Q: What surface does this 69-residue minibinder cover on its target, the Oscillospiraceae UPF0102 protein SAMN02910406_01654?

The target is: MQKKQNSRDIGEDYVCGYLRENGYEILERNFTVRGGEIDIIASQGNKIAFVEVKTRKVGALTTGESAITYTKKQRLIKTARVYLSKKNIKAFCRFDVAVVHHDGGKVVFFKYYRSAFDASSK

The starting binder is: EIKPFVNEEDSKDIEFNLMMAEIYEKILIFYFKLYGKEGALKKLIKLSKMSDKEVIEELKKIAKKIKKQ

The predicted pose of the binder on its target:
Amino acid sequence: MQKKQNSRDIGEDYVCGYLRENGYEILERNFTVRGGEIDIIASQGNKIAFVEVKTRKVGALTTGESAITYTKKQRLIKTARVYLSKKNIKAFCRFDVAVVHHDGGKVVFFKYYRSAFDASSK
Amino acid sequence: EIKPFVNEEDSKDIEFNLMMAEIYEKILIFYFKLYGKEGALKKLIKLSKMSDKEVIEELKKIAKKIKKQ
């Protein structure tokens, strides 16, 4: 039986577990529309968190940082609006960022930031 | 229509929270340069327990060490 996971799956699986332990229900993963994608959509009561998961393997040498630019924020906000409209949801929303580093298929570092941007962000 | 779930206290921190979320890749790169893979793994354990203010001070410290090399 194979249990391989890519880097994205490792990070998202860990964050989903974290959210569930903190009373959230996972509504969707990798919700995709034209021009945008949200990694995790989770709810608790009348609140919805749209979560971006920044995952990195320890020892992977890259020259690029995965910054959440103005353009990426606007795509995430637009995608969130599409989700809420399709589901006819009226809820308080926030945009969270989770940071995950892993080595050998195991999470070795984790930080979670609530409210890392909102719909009014520039 | 998106209604933000941010109380007054949290709204003051939004830009800071994004900055914090984005510095950890840089810290990891610096740890790897300074201490190698096994050293970086040990440092990540300590980093995970740091407050945001402590993380900022850690970044300043290791950036200074990188400049000396």

A: Its helices lie across the target's strands and adjoining loops, while its N-terminal loop forms backbone hydrogen bonds with the target. Every structure and every effect on binding here is a computed prediction, not a measurement.

Q: Round 1 is L44->F, in the binder's second helix, where leucine touches target H101 and F109. Briefly, what happens to binding?

A: The mutation is predicted to impair it. Phenylalanine meets target V58, V108 and F109, and the binder shifts, perhaps to accommodate the larger ring.

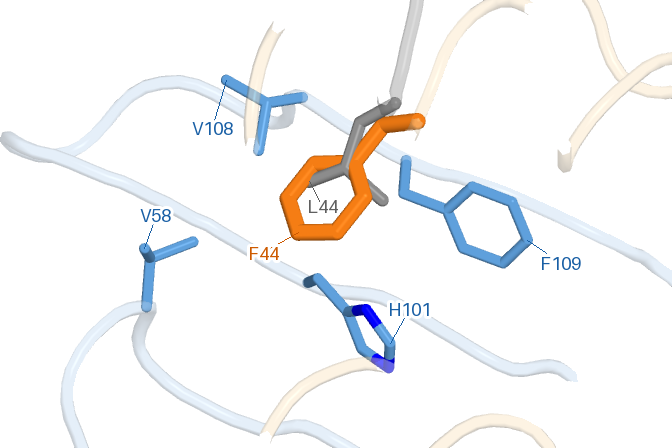
L44->F is shown with the old side chain gray, the new one orange, and target V58, H101, V108 and F109 blue. Dashes in these pictures mark polar contacts in a single prediction; only those that persist from model to model count as bonds in the text.

Q: Round 2 pairs L44->F with K3->R, whose lysine touches target F92 and bonds backbone to backbone with C93. Does that cost any binding?

A: Yes, predicted binding drops. R3 only grazes target F92, while F44 keeps the leucine's partners. Phenylalanine may again be a poor fit, though arginine could contribute.

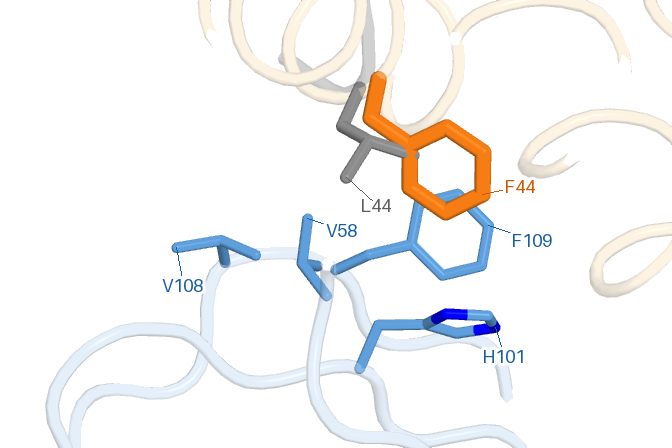
L44->F is shown with target V58, H101, V108 and F109.

Q: Round 3 is L18->K, in the first helix, against target I68, K73 and A116. Is that bad news?

A: Neither good nor bad, by prediction. Lysine keeps target I68 and hydrogen-bonds to its backbone, possibly offsetting the lost contacts. The starting design stays.

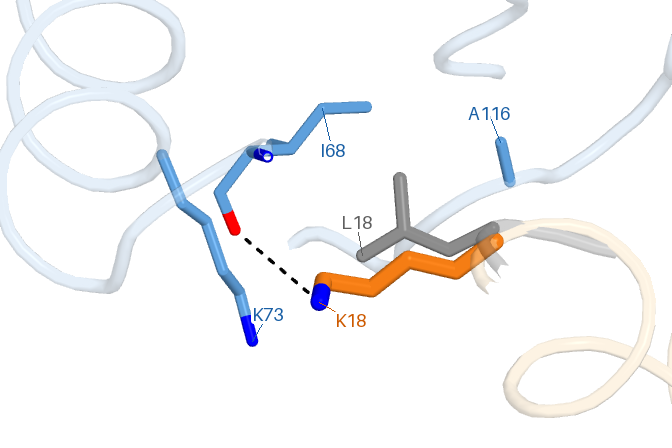
L18->K appears beside target I68, K73 and A116.

Q: Round 4 combines L18->E at that same position with A21->R, whose alanine rests against target V97 and Y113. The effect on binding?

A: A large predicted loss. E18 only brushes target K73, and R21 keeps Y113 but trades V97 for a bond to the S66 backbone. Charge and bulk probably suit this largely nonpolar patch poorly, but neither mutation is tested alone.

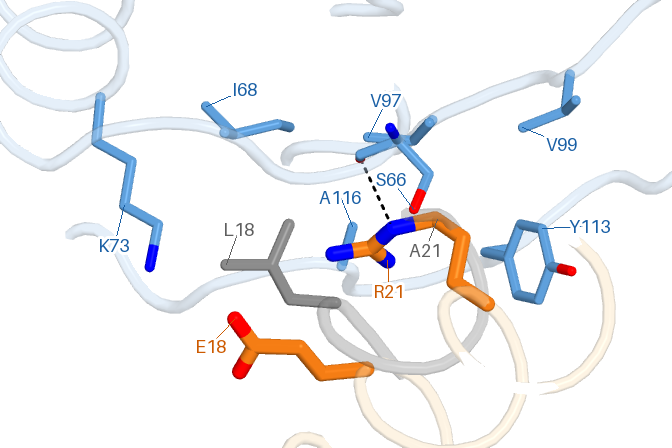
L18->E and A21->R appear with target S66, I68, K73, V97 and Y113.

Q: Round 5 brings L47->A and D52->E. L47 touches target F109, and D52 hydrogen-bonds to target Y113. Is there a cost?

A: Yes, a severe one in the prediction. No reliable bound arrangement emerges, so new contacts cannot be read. Disturbing both aromatic contacts together may be responsible.

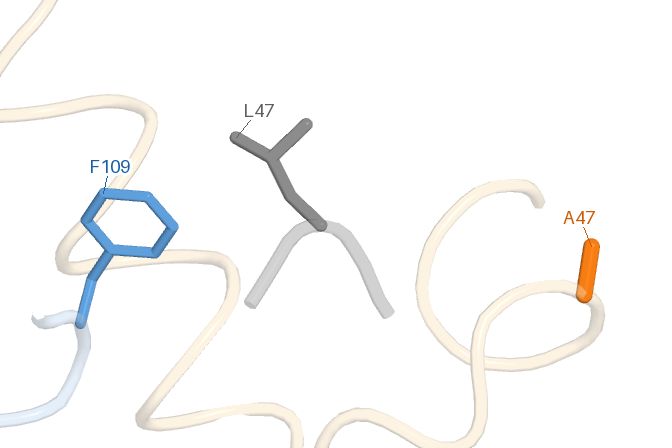
L47->A is shown near target F109, with the variant laid onto the earlier design's pose.

Q: Round 6 is K68->S, in the third helix, with no lasting target contact. Is it bad for binding?

A: No, predicted binding is about the same. Serine makes no lasting contact either, which likely explains why. It is not kept.

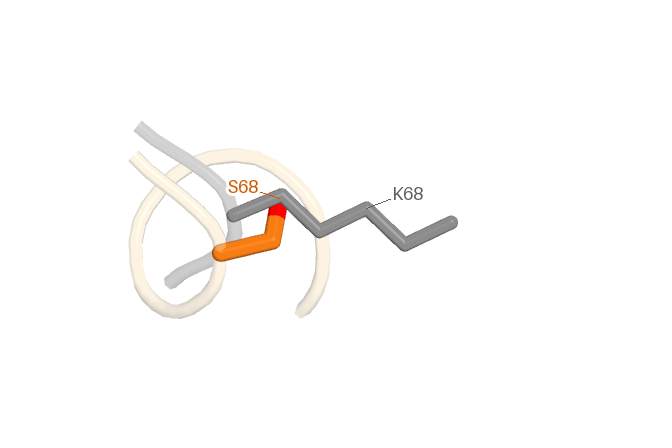
K68->S is shown with no target residue close enough to draw.

Q: Round 7 is E22->M. The glutamate touches target A67 and I68 and bonds to the I68 backbone. And binding?

A: No appreciable effect is predicted, so glutamate stays. Methionine keeps both neighbours without the hydrogen bond, suggesting that bond is dispensable.

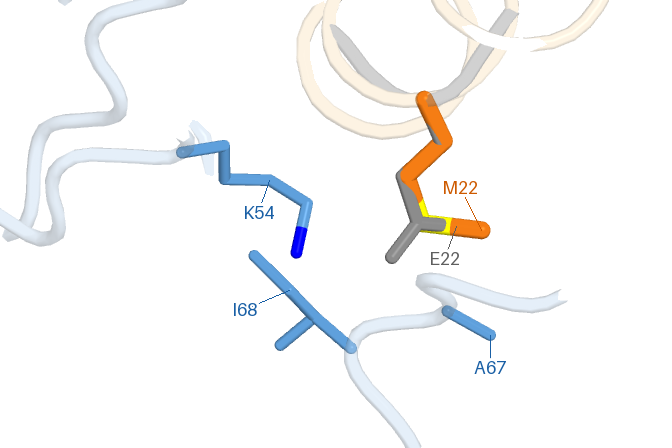
E22->M appears with target K54, A67 and I68.

Q: Round 8 is E25->A. This first-helix glutamate forms a salt bridge with target R56 and touches E65. Does replacing it cost anything?

A: No, predicted binding improves, and this becomes the best design so far. Alanine still touches target R56, and the binder shifts, bringing its I14 against target K73 and F95. Removing an acid beside target E65, or simply making room, may outweigh the salt bridge.

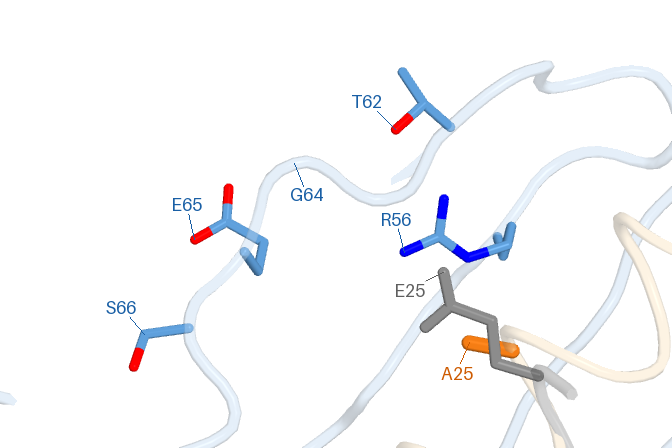
E25->A is shown among target R56, T62, G64, E65 and S66.

Q: Round 9 adds E8->Q and L44->N to that design. E8 has no steady partner, while L44 touches target H101 and F109. Bad news?

A: Yes, modelled binding weakens. Q8 remains unengaged, and N44 retains only target F109. Together with the phenylalanine results, this suggests position 44 prefers a medium-sized hydrophobic side chain, although asparagine's effect is not isolated.

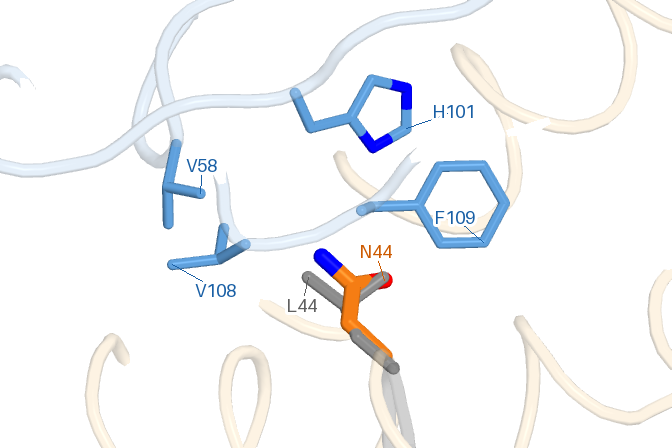
L44->N appears with target V58, H101, V108 and F109.

Q: Round 10 is L28->V, in the first helix, against target V58 and H101. What does it do to binding?

A: It impairs predicted binding. Valine keeps only target H101, and the binder moves. The side chain may be too small to fill this space.

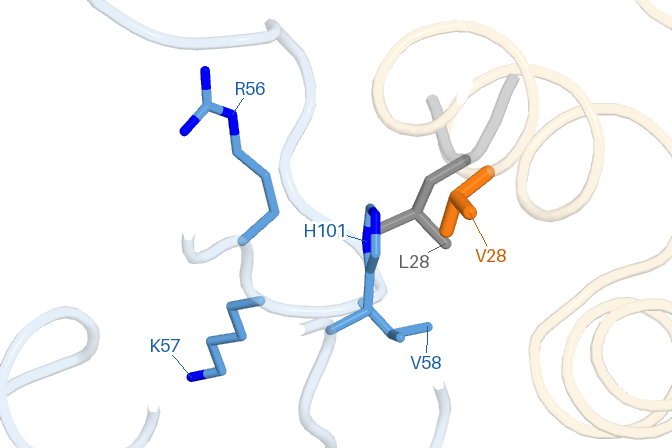
L28->V is shown with target R56, K57, V58 and H101.

Q: Round 11 replaces the same leucine with L28->Y. Is any binding lost?

A: Yes, by prediction. Tyrosine reaches target R56 and V58 and bonds to the G59 backbone, but leaves H101 as the binder shifts. The ring is probably too bulky, and leucine stays.

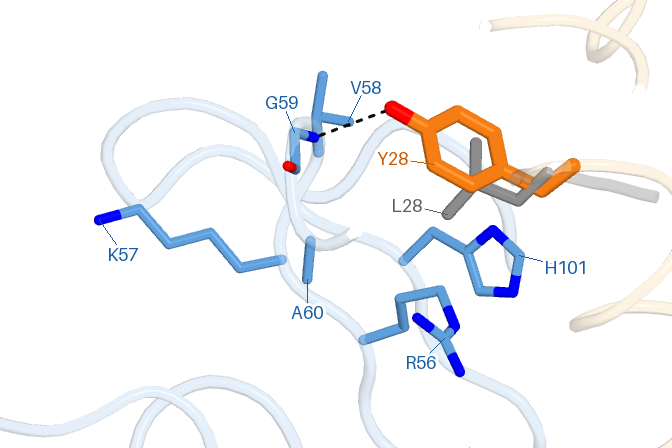
L28->Y appears with target R56, V58, G59 and H101.

Q: Round 12 joins K3->T and E15->Q. K3 now has no steady contact, and E15 lies against target Y70 and K73. Is that unfavorable?

A: It is predicted to be neutral, and neither is kept. T3 stays unengaged, and Q15 skims target T69, Y70 and K73, so the glutamate's closer contacts seem to add little.

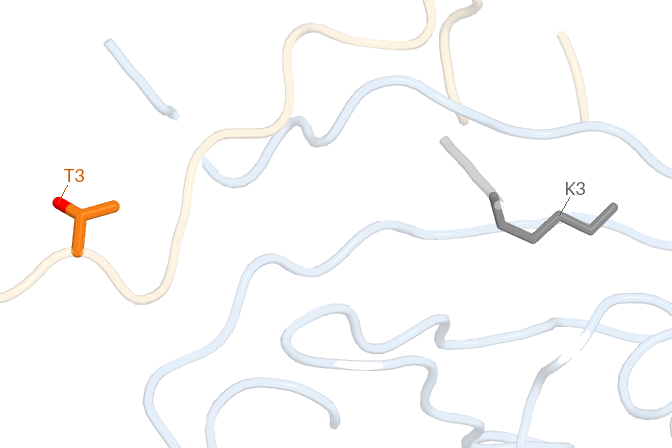
K3->T is shown with the old binder laid onto the new pose and no target residue near enough to draw.

Q: Round 13 has D13->K and I29->E, both in the first helix. D13 grazes target S115, and I29 touches the target loop at L61, T62 and T63. How does binding respond?

A: It is predicted to improve, and both carry forward in the best design so far. K13 still only grazes target S115, while E29 keeps L61 and hydrogen-bonds to T62, including its backbone. The binder shifts, setting its F5 and V6 against target I77. The new loop bonds are a plausible cause, but neither mutation can be credited alone.

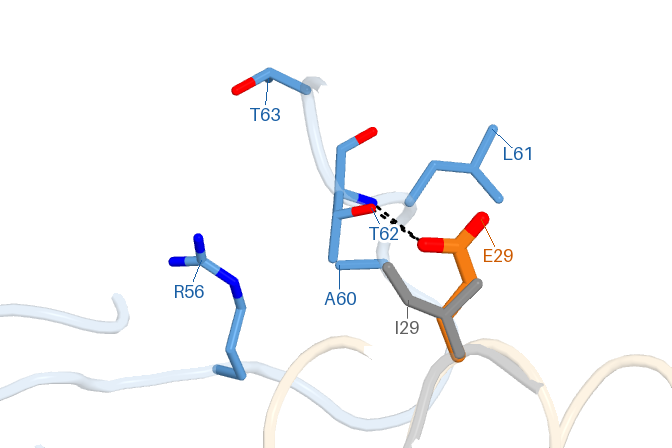
I29->E appears with target R56, A60, L61, T62 and T63.

Q: Round 14 is K3->N, where lysine now just brushes target R81. Does it cost anything?

A: Yes, predicted binding falls sharply. Asparagine lightly touches target R81 and A119, which hardly explains the drop. The binder shifts, its F5 and V6 leave target I77, and its S11 loses a bond to target K73, so the effect may be indirect.

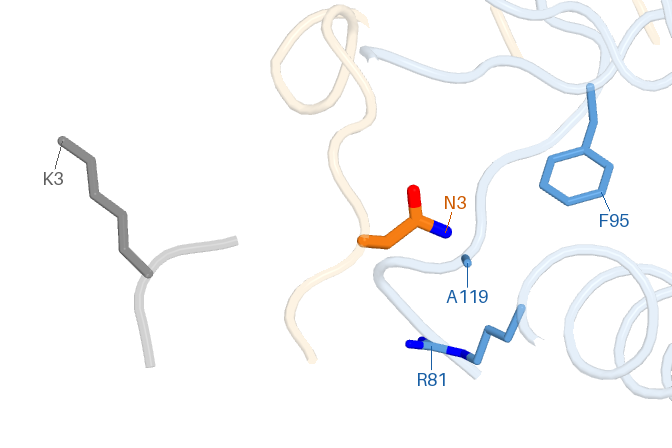
K3->N is shown with target R81, F95 and A119, with the old binder laid onto the new pose.

Q: Round 15 combines S11->Y and F32->N. S11 hydrogen-bonds to target K73, and F32 rests on target V58 and G59. Is this bad news?

A: Neither bad nor good for predicted binding, so neither is kept. Y11 meets target K73 and I77 and bonds to Q74, while N32 bonds to the target backbone at K57, G59 and A60. Losses elsewhere, including a bond from binder E29 to target T62, may cancel these gains.

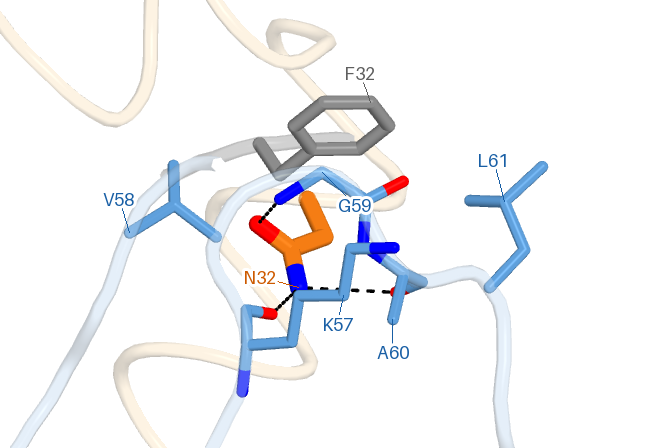
F32->N appears with target K57, V58, G59, A60 and L61.

Q: Round 16 is I14->M with E22->K. I14 touches target K73 and F95, and E22 now forms a salt bridge with target K54. Briefly, the effect?

A: Essentially none is predicted, and the pair is dropped. M14 adds target L76 and I77, while K22 swaps the bridge for a bond to the target's A67 backbone. The changes may balance, or each may matter little.

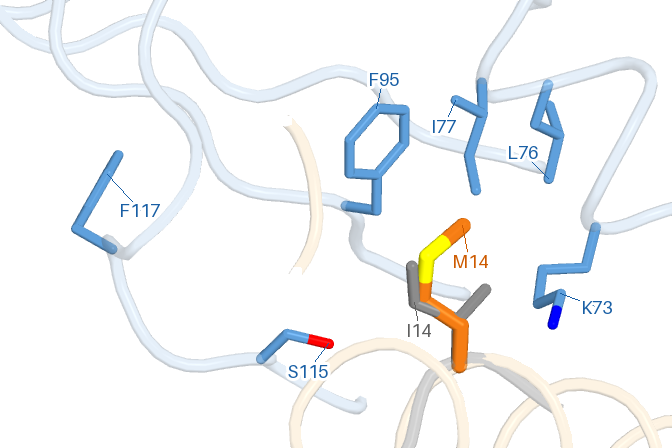
I14->M is shown with target K73, L76, I77 and F95.

Q: Round 17 is L28->I, at the leucine touching target V58 and H101. Any cost?

A: No, predicted binding holds, though leucine stays. Isoleucine touches target H101 and F109. Given the valine and tyrosine results, size seems to matter more than contact with target V58 itself.

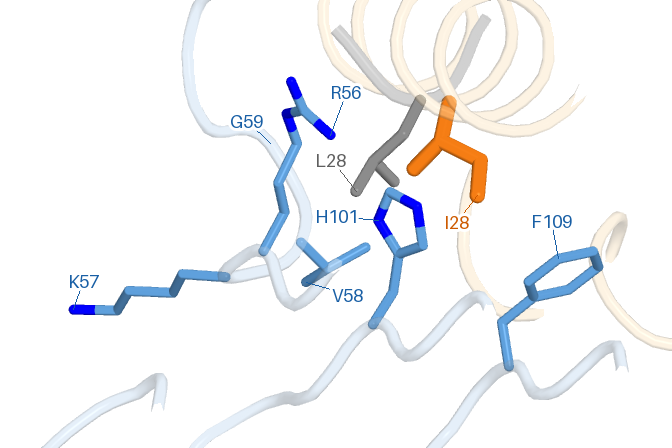
L28->I appears with target V58, H101 and F109.

Q: Round 18 tries E22->M on the best design so far, where glutamate pairs with target K54. Is that bad for binding?

A: No, the prediction is about level, and it is not kept. Methionine only skims target S66, A67 and T69, so the salt bridge appears unnecessary.

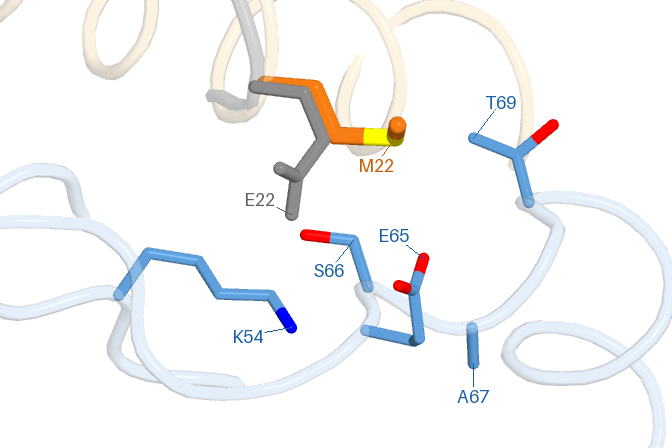
E22->M is shown with target K54, S66, A67 and T69.

Q: Which design comes out best overall?

A: The one carrying D13->K, E25->A and I29->E. It is predicted to bind better than the start, with a confidently modelled interface.

Its sequence is: EIKPFVNEEDSKKIEFNLMMAEIYAKILEFYFKLYGKEGALKKLIKLSKMSDKEVIEELKKIAKKIKKQ

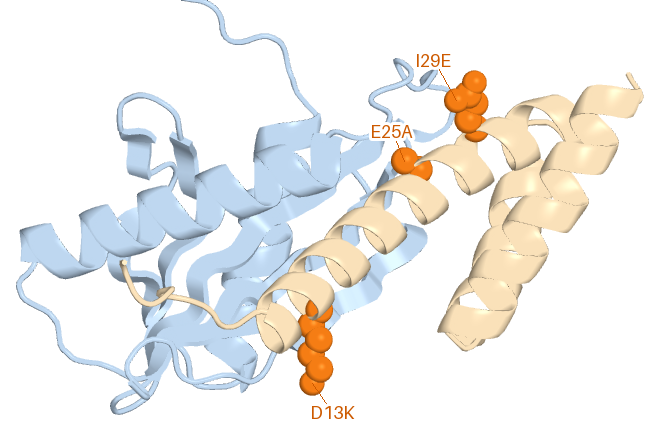
The final complex shows the target pale blue, the binder pale orange, and the side chains that differ from the start as orange spheres.

Q: What does this target want from a binder?

A: The predictions favor hydrophobic cover over its strands: binder Y24, L28, L44 and L47 against target V58, V99, H101 and F109, with binder Y24 and D52 hydrogen-bonding to target Y113. Position 28 suits leucine or isoleucine, and 44 does best with leucine. They also favor a small residue at 25, facing target R56, and probably a hydrogen-bond acceptor at 29, facing target T62. At the other end, the binder's nonpolar F5, V6 and I14 cover the region around target I77 and F95.

They disfavor valine or tyrosine at 28, phenylalanine and probably asparagine at 44, and especially asparagine at 3, L18->E with A21->R, and L47->A with D52->E. Position 22 is tolerant, and extra hydrogen bonds or salt bridges do not by themselves ensure better predicted binding.